# Designing a minibinder against a Ycf48/Hcf136-like protein

The starting design is a helical minibinder of 63 residues. Its target is a photosystem II assembly factor Ycf48/Hcf136-like domain-containing protein from Bacteroidota.

Target sequence: MIRKRGIGVAAALAILLLAACRKEKLSLPLFREIASPVAGDISAIWMSDSLNGVAVGGVAWKEGFILSTADGGQSWLTDTILQRKMEHVMFDASGQGYACGQDMVLHRPPGSRHWYDFRVNYQWNRACFFPDDRQGVMVGGGSFQGGQLYVFGPDAFWKLDTFLEWPNALESVWCSDALTVHAVGLGWVLRSDDGGQIWQRLPPQGDFFRSVQFPTSLVGYICGSGGTLLKTTDGGRSWQTIRKGGSTGRRNKPFRSLWFVSADKGYVVGDDGLFWRTDNGGADWVQVREAPDGIDFTGVYAKGGRGWAVAKGGRIFYFED

Starting design: RIEKIRKQFEKLAKKLGISSERMKKIYDKYIELYEEGFEPNIEAFIEEELGDDEIMEIYRKRQ

Folding the sequences together gives this model.
């Protein structure tokens, strides 16, 4: 100890300063690329349990695909070929699957491997969330034509045209309970308390918000491709900026998707190898070392110490934390 | 049918402030798909060709 003091205060400060100038990265116990049956972009992934999961995507407006795994993401097969690119997929707690994309909304009942077209086609469906049997919300639209929002009830569905005064697309949607719905998109964050019938616009703006997710009914997160990260602790009634986007200009690597396994632990992924983890509710983020540069991640899912990520060019990754 | 598509691209170029030359390049790619028997959503196709940076720039100008 005394030798360290004698060498030590200036050298220790220099060592600490050198360490502070190096960006720390996190090594995961396992992170590897999995062989993919497709070369087209994968848009989203969802694991319905520890063994079974689905990834969706497509090729440049020509076709869509649904991929499936039954071995915990260690191998993937082409399950379904479609005529339109798929954008999003989810499974509810009862094992029902829902997927959406250009002109399509699909449902997979529990115990079936088949995807059924169950509603009238819509132009550009970007995301959906169905908290109940074929009842939920779907969002989309062009960035300059007004957001599109559909509510699916037990007997019918409705397009909500009141958003036509807002010229901007909706990108992501999440239901944190049966009545509380959150939607985000280009320059807006929206909340409904009545299952998506009436909406309130909240103050956050200035980014293209790409993903919204609630690991609990009270704690939720939003990421934007301009580099914004938002957190709520009041069920989406208000949002704190935990990372300000746009501070380094257009050269920020875009955030594309996030997934929190708990209120405090989660991942955000994006372009050019961006793969961040937090263990303290977004107060600090660390890059996962094994995430390759040059990969444009589009989706991430994690549960039970395991995780999966998908990317443009058909790329699929498995990891353990 | 193709004339209708071309006019829609021209209308969107004006609305978005995109040069006629650039929009022509996007239009030509669209028509290749159309001739192959596909009919992409026109706004979605244009947004994919522009990319995030341009979409954000257009959004910021409208604020």
């Amino acid at each position: 100890m005394i030798r360290k003091r004698g060498i030590g205060v200036a050298a220790a400060l220099a060592i600490l300063l050198l360490a502070a100038c190096r960006k720390e990265k996190l090594s995961l116990p396992l992170f590897r690329e999995i062989a993919s049956p497709v070369a087209g972009d994968i848009s989203a992934i969802w694991m319905s349990d520890s063994l079974n999961g689905v990834a969706v995507g497509g090729v440049a407006w020509k076709e869509g695909f649904i991929l499936s795994t039954a071995d915990g993401g260690q191998s993937w097969l082409t399950d379904t070929i479609l005529q339109r690119k798929m954008e999003h997929v989810m499974f509810d707690a009862s094992g029902q699957g829902y997927a959406c994309g250009q002109d399509m909304v699909l449902h997979r009942p529990p115990g079936s491997r088949h995807w059924y077209d169950f509603r009238v086609n819509y132009q550009w469906n970007r995301a959906c969330f169905f908290p109940d049997d074929r009842q939920g919300v779907m969002v989309g639209g062009g960035s300059f034509q007004g957001g599109q929002l559909y509510v699916f009830g037990p007997d019918a569905f409705w397009k909500l045209d009141t958003f036509l005064e807002w010229p901007n697309a909706l990108e992501s949607v999440w239901c944190s309970d049966a009545l509380t719905v959150h939607a985000v998109g280009l320059g807006w964050v929206l909340r409904s308390d009545d299952g998506g019938q009436i909406w309130q616009r909240l103050p956050p703006q200035g980014d293209f918000f790409r993903s919204v997710q609630f690991p609990t009914s009270l704690v939720g997160y939003i990421c934007g491709s301009g580099g914004t990260l938002l957190k709520t602790t009041d069920g989406g009634r208000s949002w704190q900026t935990i990372r300000k986007g746009g501070s380094t200009g257009r050269r920020n690597k875009p955030f594309r998707s996030l997934w929190f396994v708990s209120a405090d632990k989660g991942y955000v992924v994006g372009d050019d190898g961006l793969f961040w983890r937090t263990d303290n509710g977004g107060a600090d983020w660390v890059q996962v070392r094994e995430a390759p540069d040059g990969i444009d991640f589009t989706g991430v899912y994690a549960k039970g110490g395991r995780g999966w990520a998908v990317a443009k060019g058909g790329r699929i990754f498995y990891f353990e934390d | 049918r193709i004339e209708k598509i071309r006019k829609q691209f021209e209308k969107l170029a004006k609305k978005l402030g995109i040069s006629s030359e650039r929009m022509k390049k996007i239009y030509d790619k669209y028509i290749e798909l159309y001739e192959e028997g596909f009919e992409p959503n026109i706004e979605a196709f244009i947004e994919e060709e522009l990319g995030d940076d341009e979409i954000m720039e257009i959004y910021r100008k409208r604020q």

All structures here are models, and computation rather than experiment decides whether an edit strengthens, weakens or preserves binding.

The binder lies mostly against target loops. Its Pro40, together with Ala44 and Phe45 of helix 3, rests on the target's Trp61, while its Leu16, Ile55 and Ile58 gather around the target's Phe144. Salt bridges join binder Glu36 to target Lys62, and binder Asp52 to target Arg210 and Arg256.

Each candidate is made from, and compared with, the best design so far, called the template.

## 1. P40I, I58L and R62W

The binder's Pro40, in the loop before helix 3, lies against target Trp61. In helix 4, Ile58 touches target Phe144, and Arg62 grazes target Phe144 and Pro167.

Predicted binding is reduced, and the template stays. The candidate cannot be placed reliably on the target, so its contacts are unknown. Removing proline may loosen the loop, but any of the edits could be responsible.

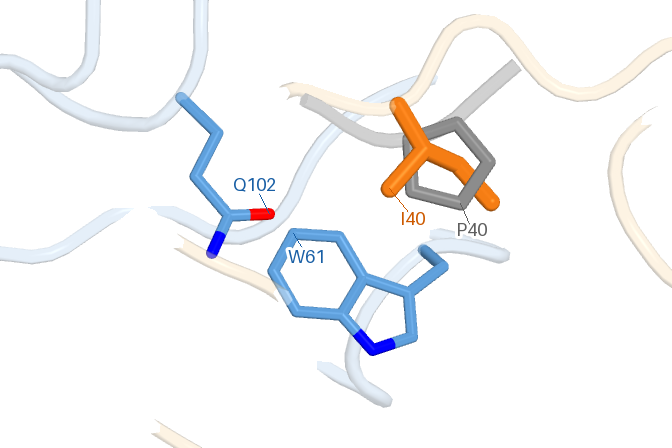
P40I beside target Trp61 and Gln102, with the old side chain in gray, the new one in orange and target residues in blue. Here and below, any dashes link polar atoms that lie close in one sampled model; the text goes by what most predictions agree on, which may be fewer bonds.

## 2. E36T

Glu36, in the binder's helix 2, forms the salt bridge with target Lys62. Threonine is shorter and uncharged.

This edit lowers predicted binding and is dropped. Thr36 makes no lasting contact with the target. A salt bridge appears between binder Asp53 and target Arg251, but apparently does not make up for the lost one.

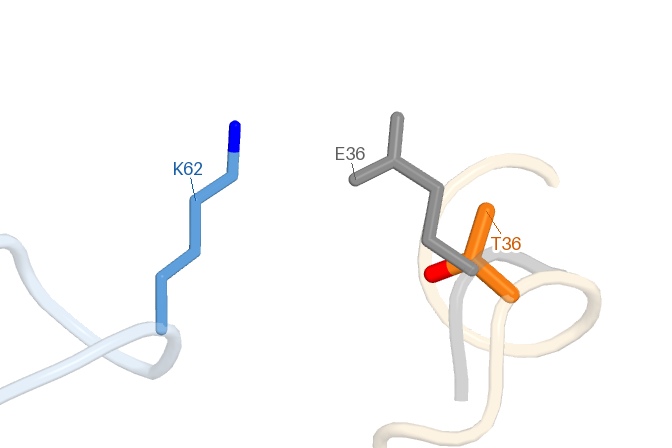
E36T with target Lys62.

## 3. M56Y

The binder's Met56, in helix 4, leans on target Asp207 and Phe208. Tyrosine puts a rigid ring in place of its flexible chain.

The candidate has reduced predicted binding, so methionine remains. Tyr56 touches target Gly206 and Asp207 and hydrogen-bonds to the Gly206 backbone, but leaves Phe208. The ring may fit this surface less well, a reminder that a new hydrogen bond need not be a net gain.

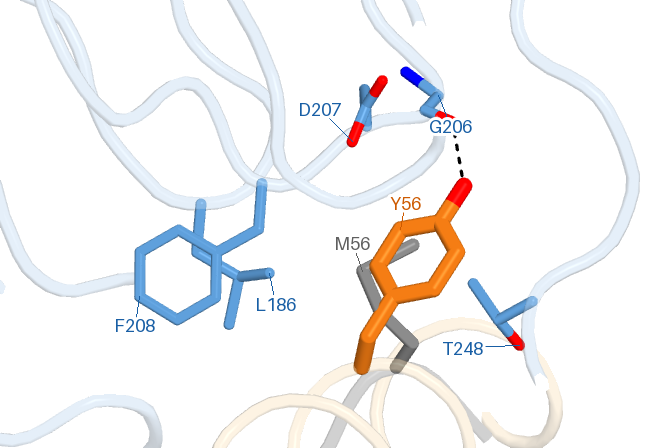
M56Y near target Leu186, Gly206, Asp207 and Phe208.

## 4. E36S, I58V and R62L

Binder Glu36 pairs with target Lys62, Ile58 meets target Phe144, and Arg62 brushes target Phe144 and Pro167.

Predicted binding falls, and the edits are discarded. No dependable bound arrangement emerges. Serine, like threonine in candidate 2, cannot form the salt bridge, which is a plausible cause, though the helix 4 edits may also contribute.

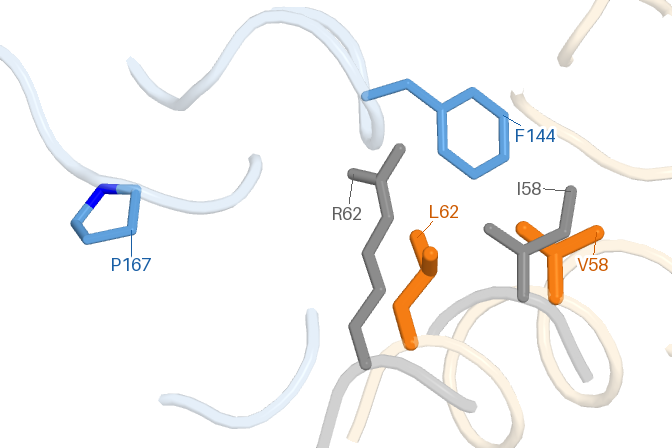
R62L and I58V beside target Phe144 and Pro167.

## 5. E43A, D52A and I58V

All of these edits shorten binder side chains. Glu43 in helix 3 touches target Gln145, Asp52 pairs with target Arg210 and Arg256, and Ile58 contacts target Phe144.

The result is reduced predicted binding, and the template is retained. The model gives no trustworthy placement. Removing the acid that faces the arginines could be costly, but its effect cannot be separated from the others.

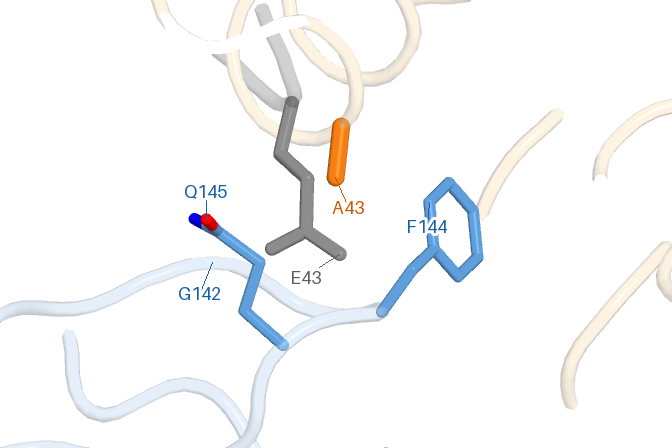
E43A near target Gly142, Phe144 and Gln145.

## 6. E47D

The binder's Glu47, in helix 3, touches target Trp124, Ser143 and Phe144. It also forms a salt bridge with target Arg126 and hydrogen-bonds to the side chain and backbone of Ser143. Aspartate carries the same charge on a shorter arm.

Predicted binding is improved, and this candidate becomes the template. Asp47 keeps the salt bridge, the hydrogen bonds and the Trp124 contact, while giving up Phe144. With no new partner, the contacts alone do not explain the gain. Perhaps the shorter side chain sacrifices less flexibility to make the same bonds.

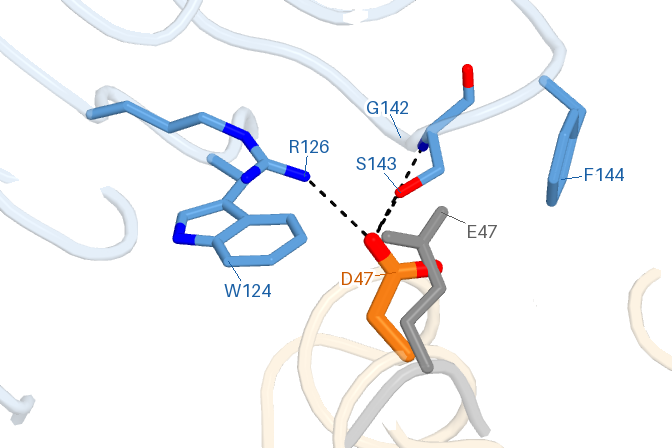
E47D among target Trp124, Arg126, Gly142, Ser143 and Phe144.

## 7. N41D and I55K

The binder's loop residue Asn41 only skims target Asp103, Tyr122, Gln123 and Trp124. Its Ile55, in helix 4, lies against target Phe144 and Phe208.

Predicted binding is essentially unchanged, and neither edit is adopted. Binder Asp41 grazes target Trp61. Lys55 retains both phenylalanines and adds target Ser143, probably because its hydrocarbon stem can stand in for isoleucine. Among other shifts, binder Glu48 takes over from Asp47 at target Trp124 and Arg126.

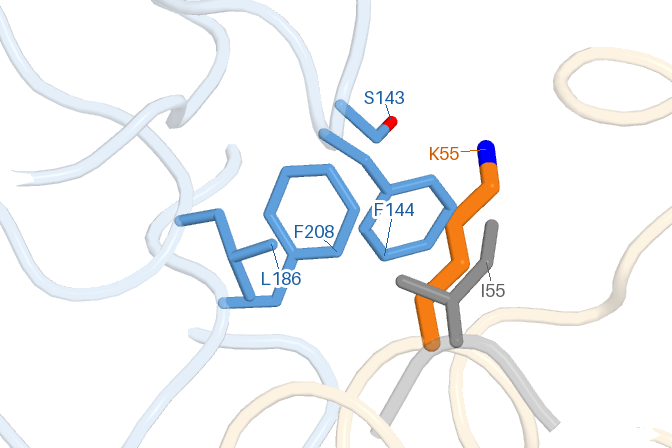
I55K with target Ser143, Phe144, Leu186 and Phe208.

## 8. A44R and M56P

Binder Ala44 sits against target Trp61 and Trp124, and Met56 in this template touches target Asp207.

Predicted binding is greatly reduced, so the template stands. The binder finds no convincing position on the target. Arginine may be too long or too polar for the site by the tryptophans, and proline may disrupt helix 4. Either could be enough.

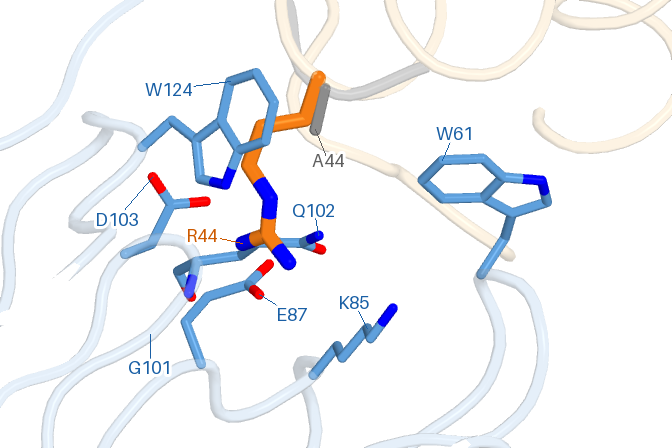
A44R, with the variant laid onto the earlier design's pose, near target Trp61, Lys85, Glu87 and Trp124.

## 9. L16F

Leu16, in the binder's helix 1, contacts target Phe144. The edit offers that ring an aromatic partner.

There is little change in predicted binding, and leucine stays. Phe16 touches the same residue, suggesting that either hydrophobic side chain serves. Other contacts shuffle: binder Glu48 gains a salt bridge with target Lys85, for example, while binder Tyr59 loses its hydrogen bond to target Gly206.

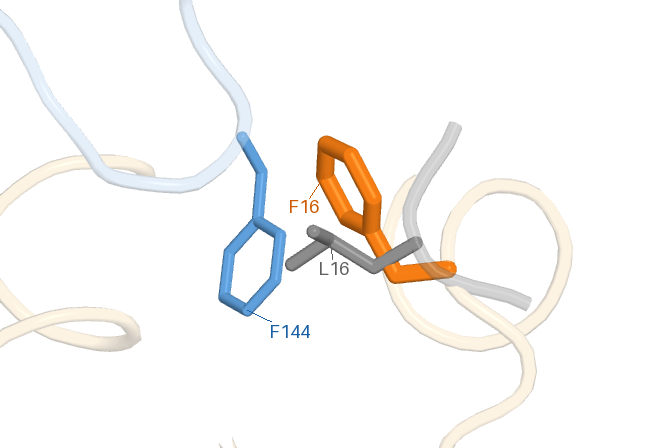
L16F beside target Phe144.

## 10. Y59E

The binder's Tyr59, in helix 4, spans target Phe144, Leu186, Gly187 and Gly206, and hydrogen-bonds to the Gly206 backbone.

With glutamate here, predicted binding is reduced, and the edit is set aside. Glu59 still touches Leu186 and gains a hydrogen bond to target Asn168, but loses the other partners. Binder Ile55 also leaves Phe144. The broad ring probably covers this patch better than a narrow, charged side chain can.

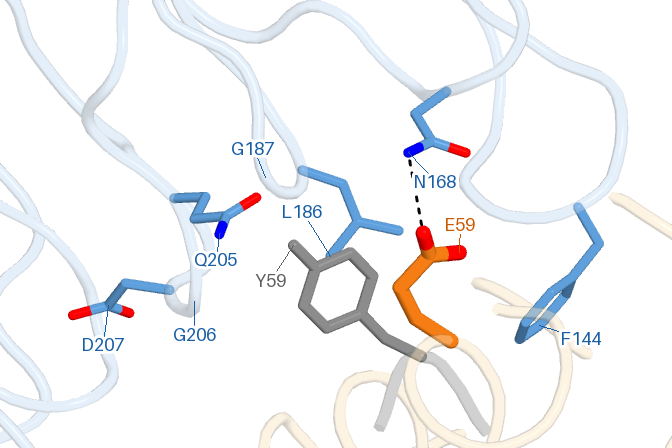
Y59E near target Phe144, Asn168, Leu186, Gly187 and Gly206.

## 11. E39K and D53K

Both edits reverse a charge on the binder. Glu39, in the loop, lightly touches target Arg84, and Asp53, in helix 4, brushes target Thr248 and Gly249.

Predicted binding holds about level, and the template is kept. Lys39 hydrogen-bonds to Arg84 through its own backbone, which needs no particular side chain, and Lys53 has no persistent partner. Both positions seem peripheral, although opposing effects could cancel.

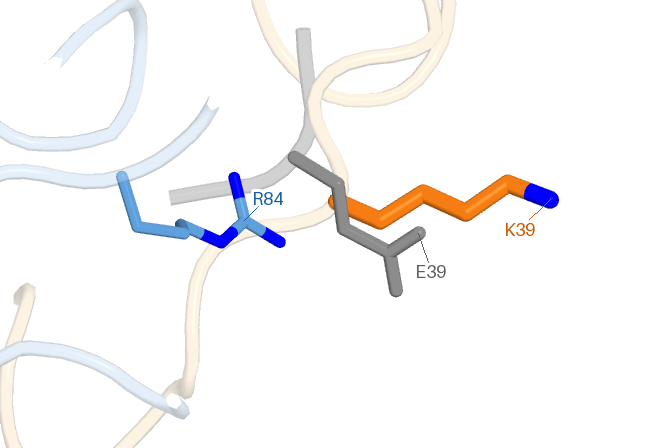
E39K with target Arg84.

## 12. K15Y and Y59L

Binder Lys15, in helix 1, now just reaches target Gln145. Tyr59 covers target Phe144, Leu186, Gly187 and Gly206, with its hydrogen bond to the last.

Predicted binding drops sharply, and neither edit is carried forward. No reliable complex is obtained. Leucine, like glutamate in candidate 10, lacks tyrosine's ring and reach, so hydrophobicity alone may not suffice here. K15Y could share the blame.

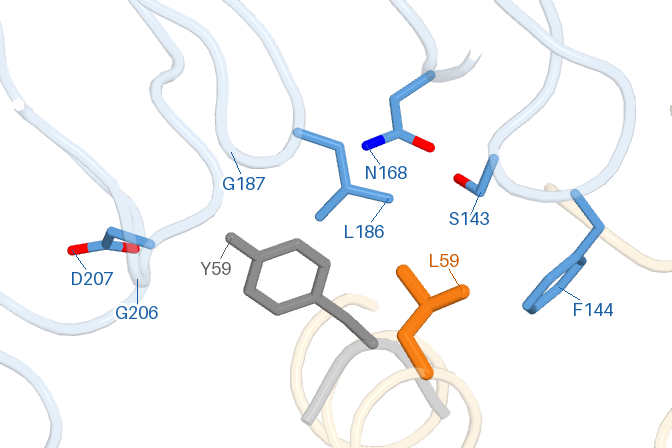
Y59L near target Phe144, Leu186, Gly187 and Gly206.

## 13. A44L and E48D

In the binder's helix 3, Ala44 contacts target Trp61 and Trp124, and Glu48 rests against Trp61.

The pair improves predicted binding and joins E47D in the template. Leu44 keeps both tryptophans and extends to target Gln123. Asp48 hydrogen-bonds to Trp61 and touches Trp124. Elsewhere, the backbone of binder Glu43 gains a hydrogen bond to target Gln145.

Leucine likely fills space that alanine left open, without the length and charge of arginine, while aspartate may be well placed for the indole NH of Trp61. Neither edit can be credited alone.

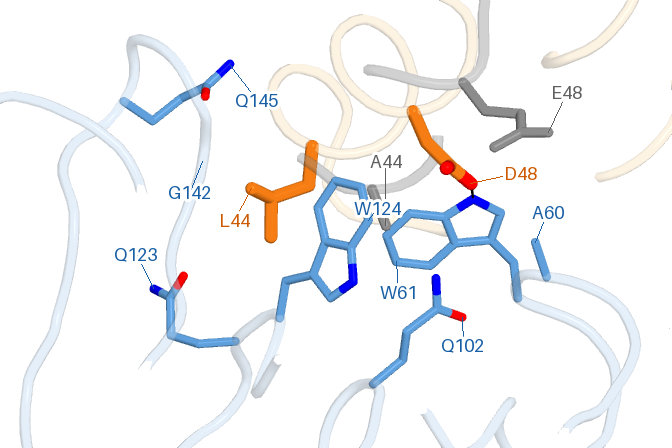
A44L and E48D among target Trp61, Gln123, Trp124 and Gln145.

## 14. L12Y, F38Y and N41D

Binder Leu12, in helix 1, and Asn41 have no stable target contact in this template. The loop residue Phe38 lies against target Lys62.

Predicted binding is improved, and all these edits enter the template. Tyr12 grazes target Phe144 and Gln145, Tyr38 stays on Lys62, and Asp41 has no consistent partner. Binder Leu44 now reaches Gln145. Binder Asp47 gains a hydrogen bond to the Phe144 backbone, while losing its Trp124 contact and its bond to the Ser143 side chain.

The edited residues add little direct contact, so the gain may reflect a subtle reseating of helix 3. Which edit drives it is unknown.

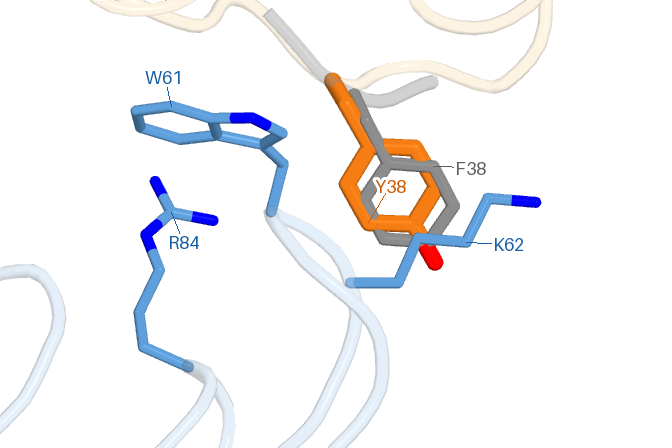
F38Y near target Trp61, Lys62 and Arg84.

## 15. E43Y

The binder's Glu43 lies against target Gln145. Tyrosine replaces its charge with an aromatic ring.

Predicted binding is about the same, so glutamate is retained. Tyr43 keeps the Gln145 contact, suggesting that charge is not essential here. Binder Tyr12 gains a hydrogen bond to Gln145 while binder Asp48 loses its bond to target Trp61, and these may offset each other.

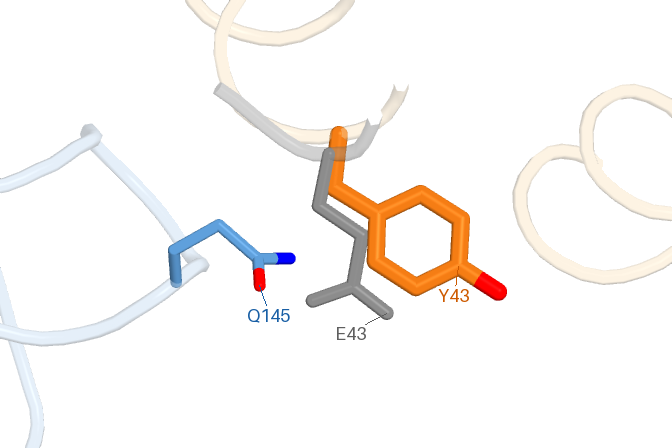
E43Y beside target Gln145.

## The best design

Candidate 14 is the best overall, carrying L12Y, F38Y, N41D, A44L, E47D and E48D. Its predicted binding is greatly improved over the starting design, and its interface is modelled with confidence.

Final sequence: RIEKIRKQFEKYAKKLGISSERMKKIYDKYIELYEEGYEPDIELFIDDELGDDEIMEIYRKRQ

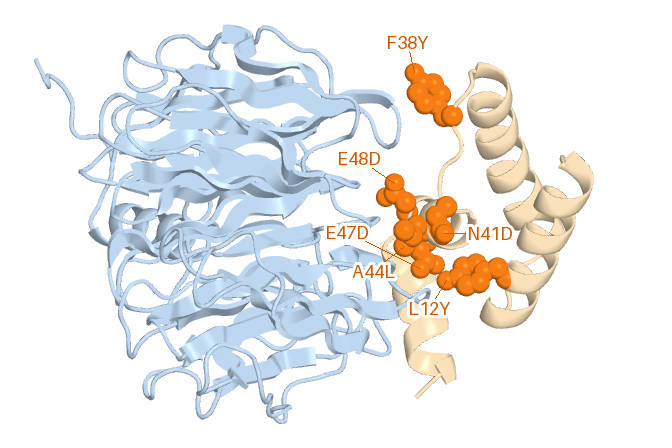
The whole final complex, with the target in pale blue, the binder in pale orange and side chains that differ from the start as orange spheres.

## What this target wants from a binder

The predictions favor hydrophobic cover for two aromatic sites. Around the target's Trp61 and Trp124, this comes from binder Pro40, Leu44 and Phe45. Around the target's Phe144, it comes chiefly from binder Leu16, Leu50, Ile55 and Ile58. Nearby, the models prefer flexible methionine at binder position 56 and tyrosine at 59, reaching across target Leu186 to the Gly206 backbone.

They also favor well-placed acids on the binder: Glu36 for target Lys62, and a short Asp47 for the backbone of target Ser143 and Phe144. Asp48 at target Trp61, and Asp52 at target Arg210 and Arg256, fit this pattern, though neither position is tested alone. Binder positions 16 and 43 tolerate aromatic replacements, and 39, 53 and 55 appear to accept lysine.

The predictions argue against removing the acid at binder position 36, placing tyrosine at 56 or giving up the ring at 59. On weaker evidence from combined edits, they also discourage arginine at 44, proline within helix 4, and replacing Pro40, Asp52, Ile58 or Arg62.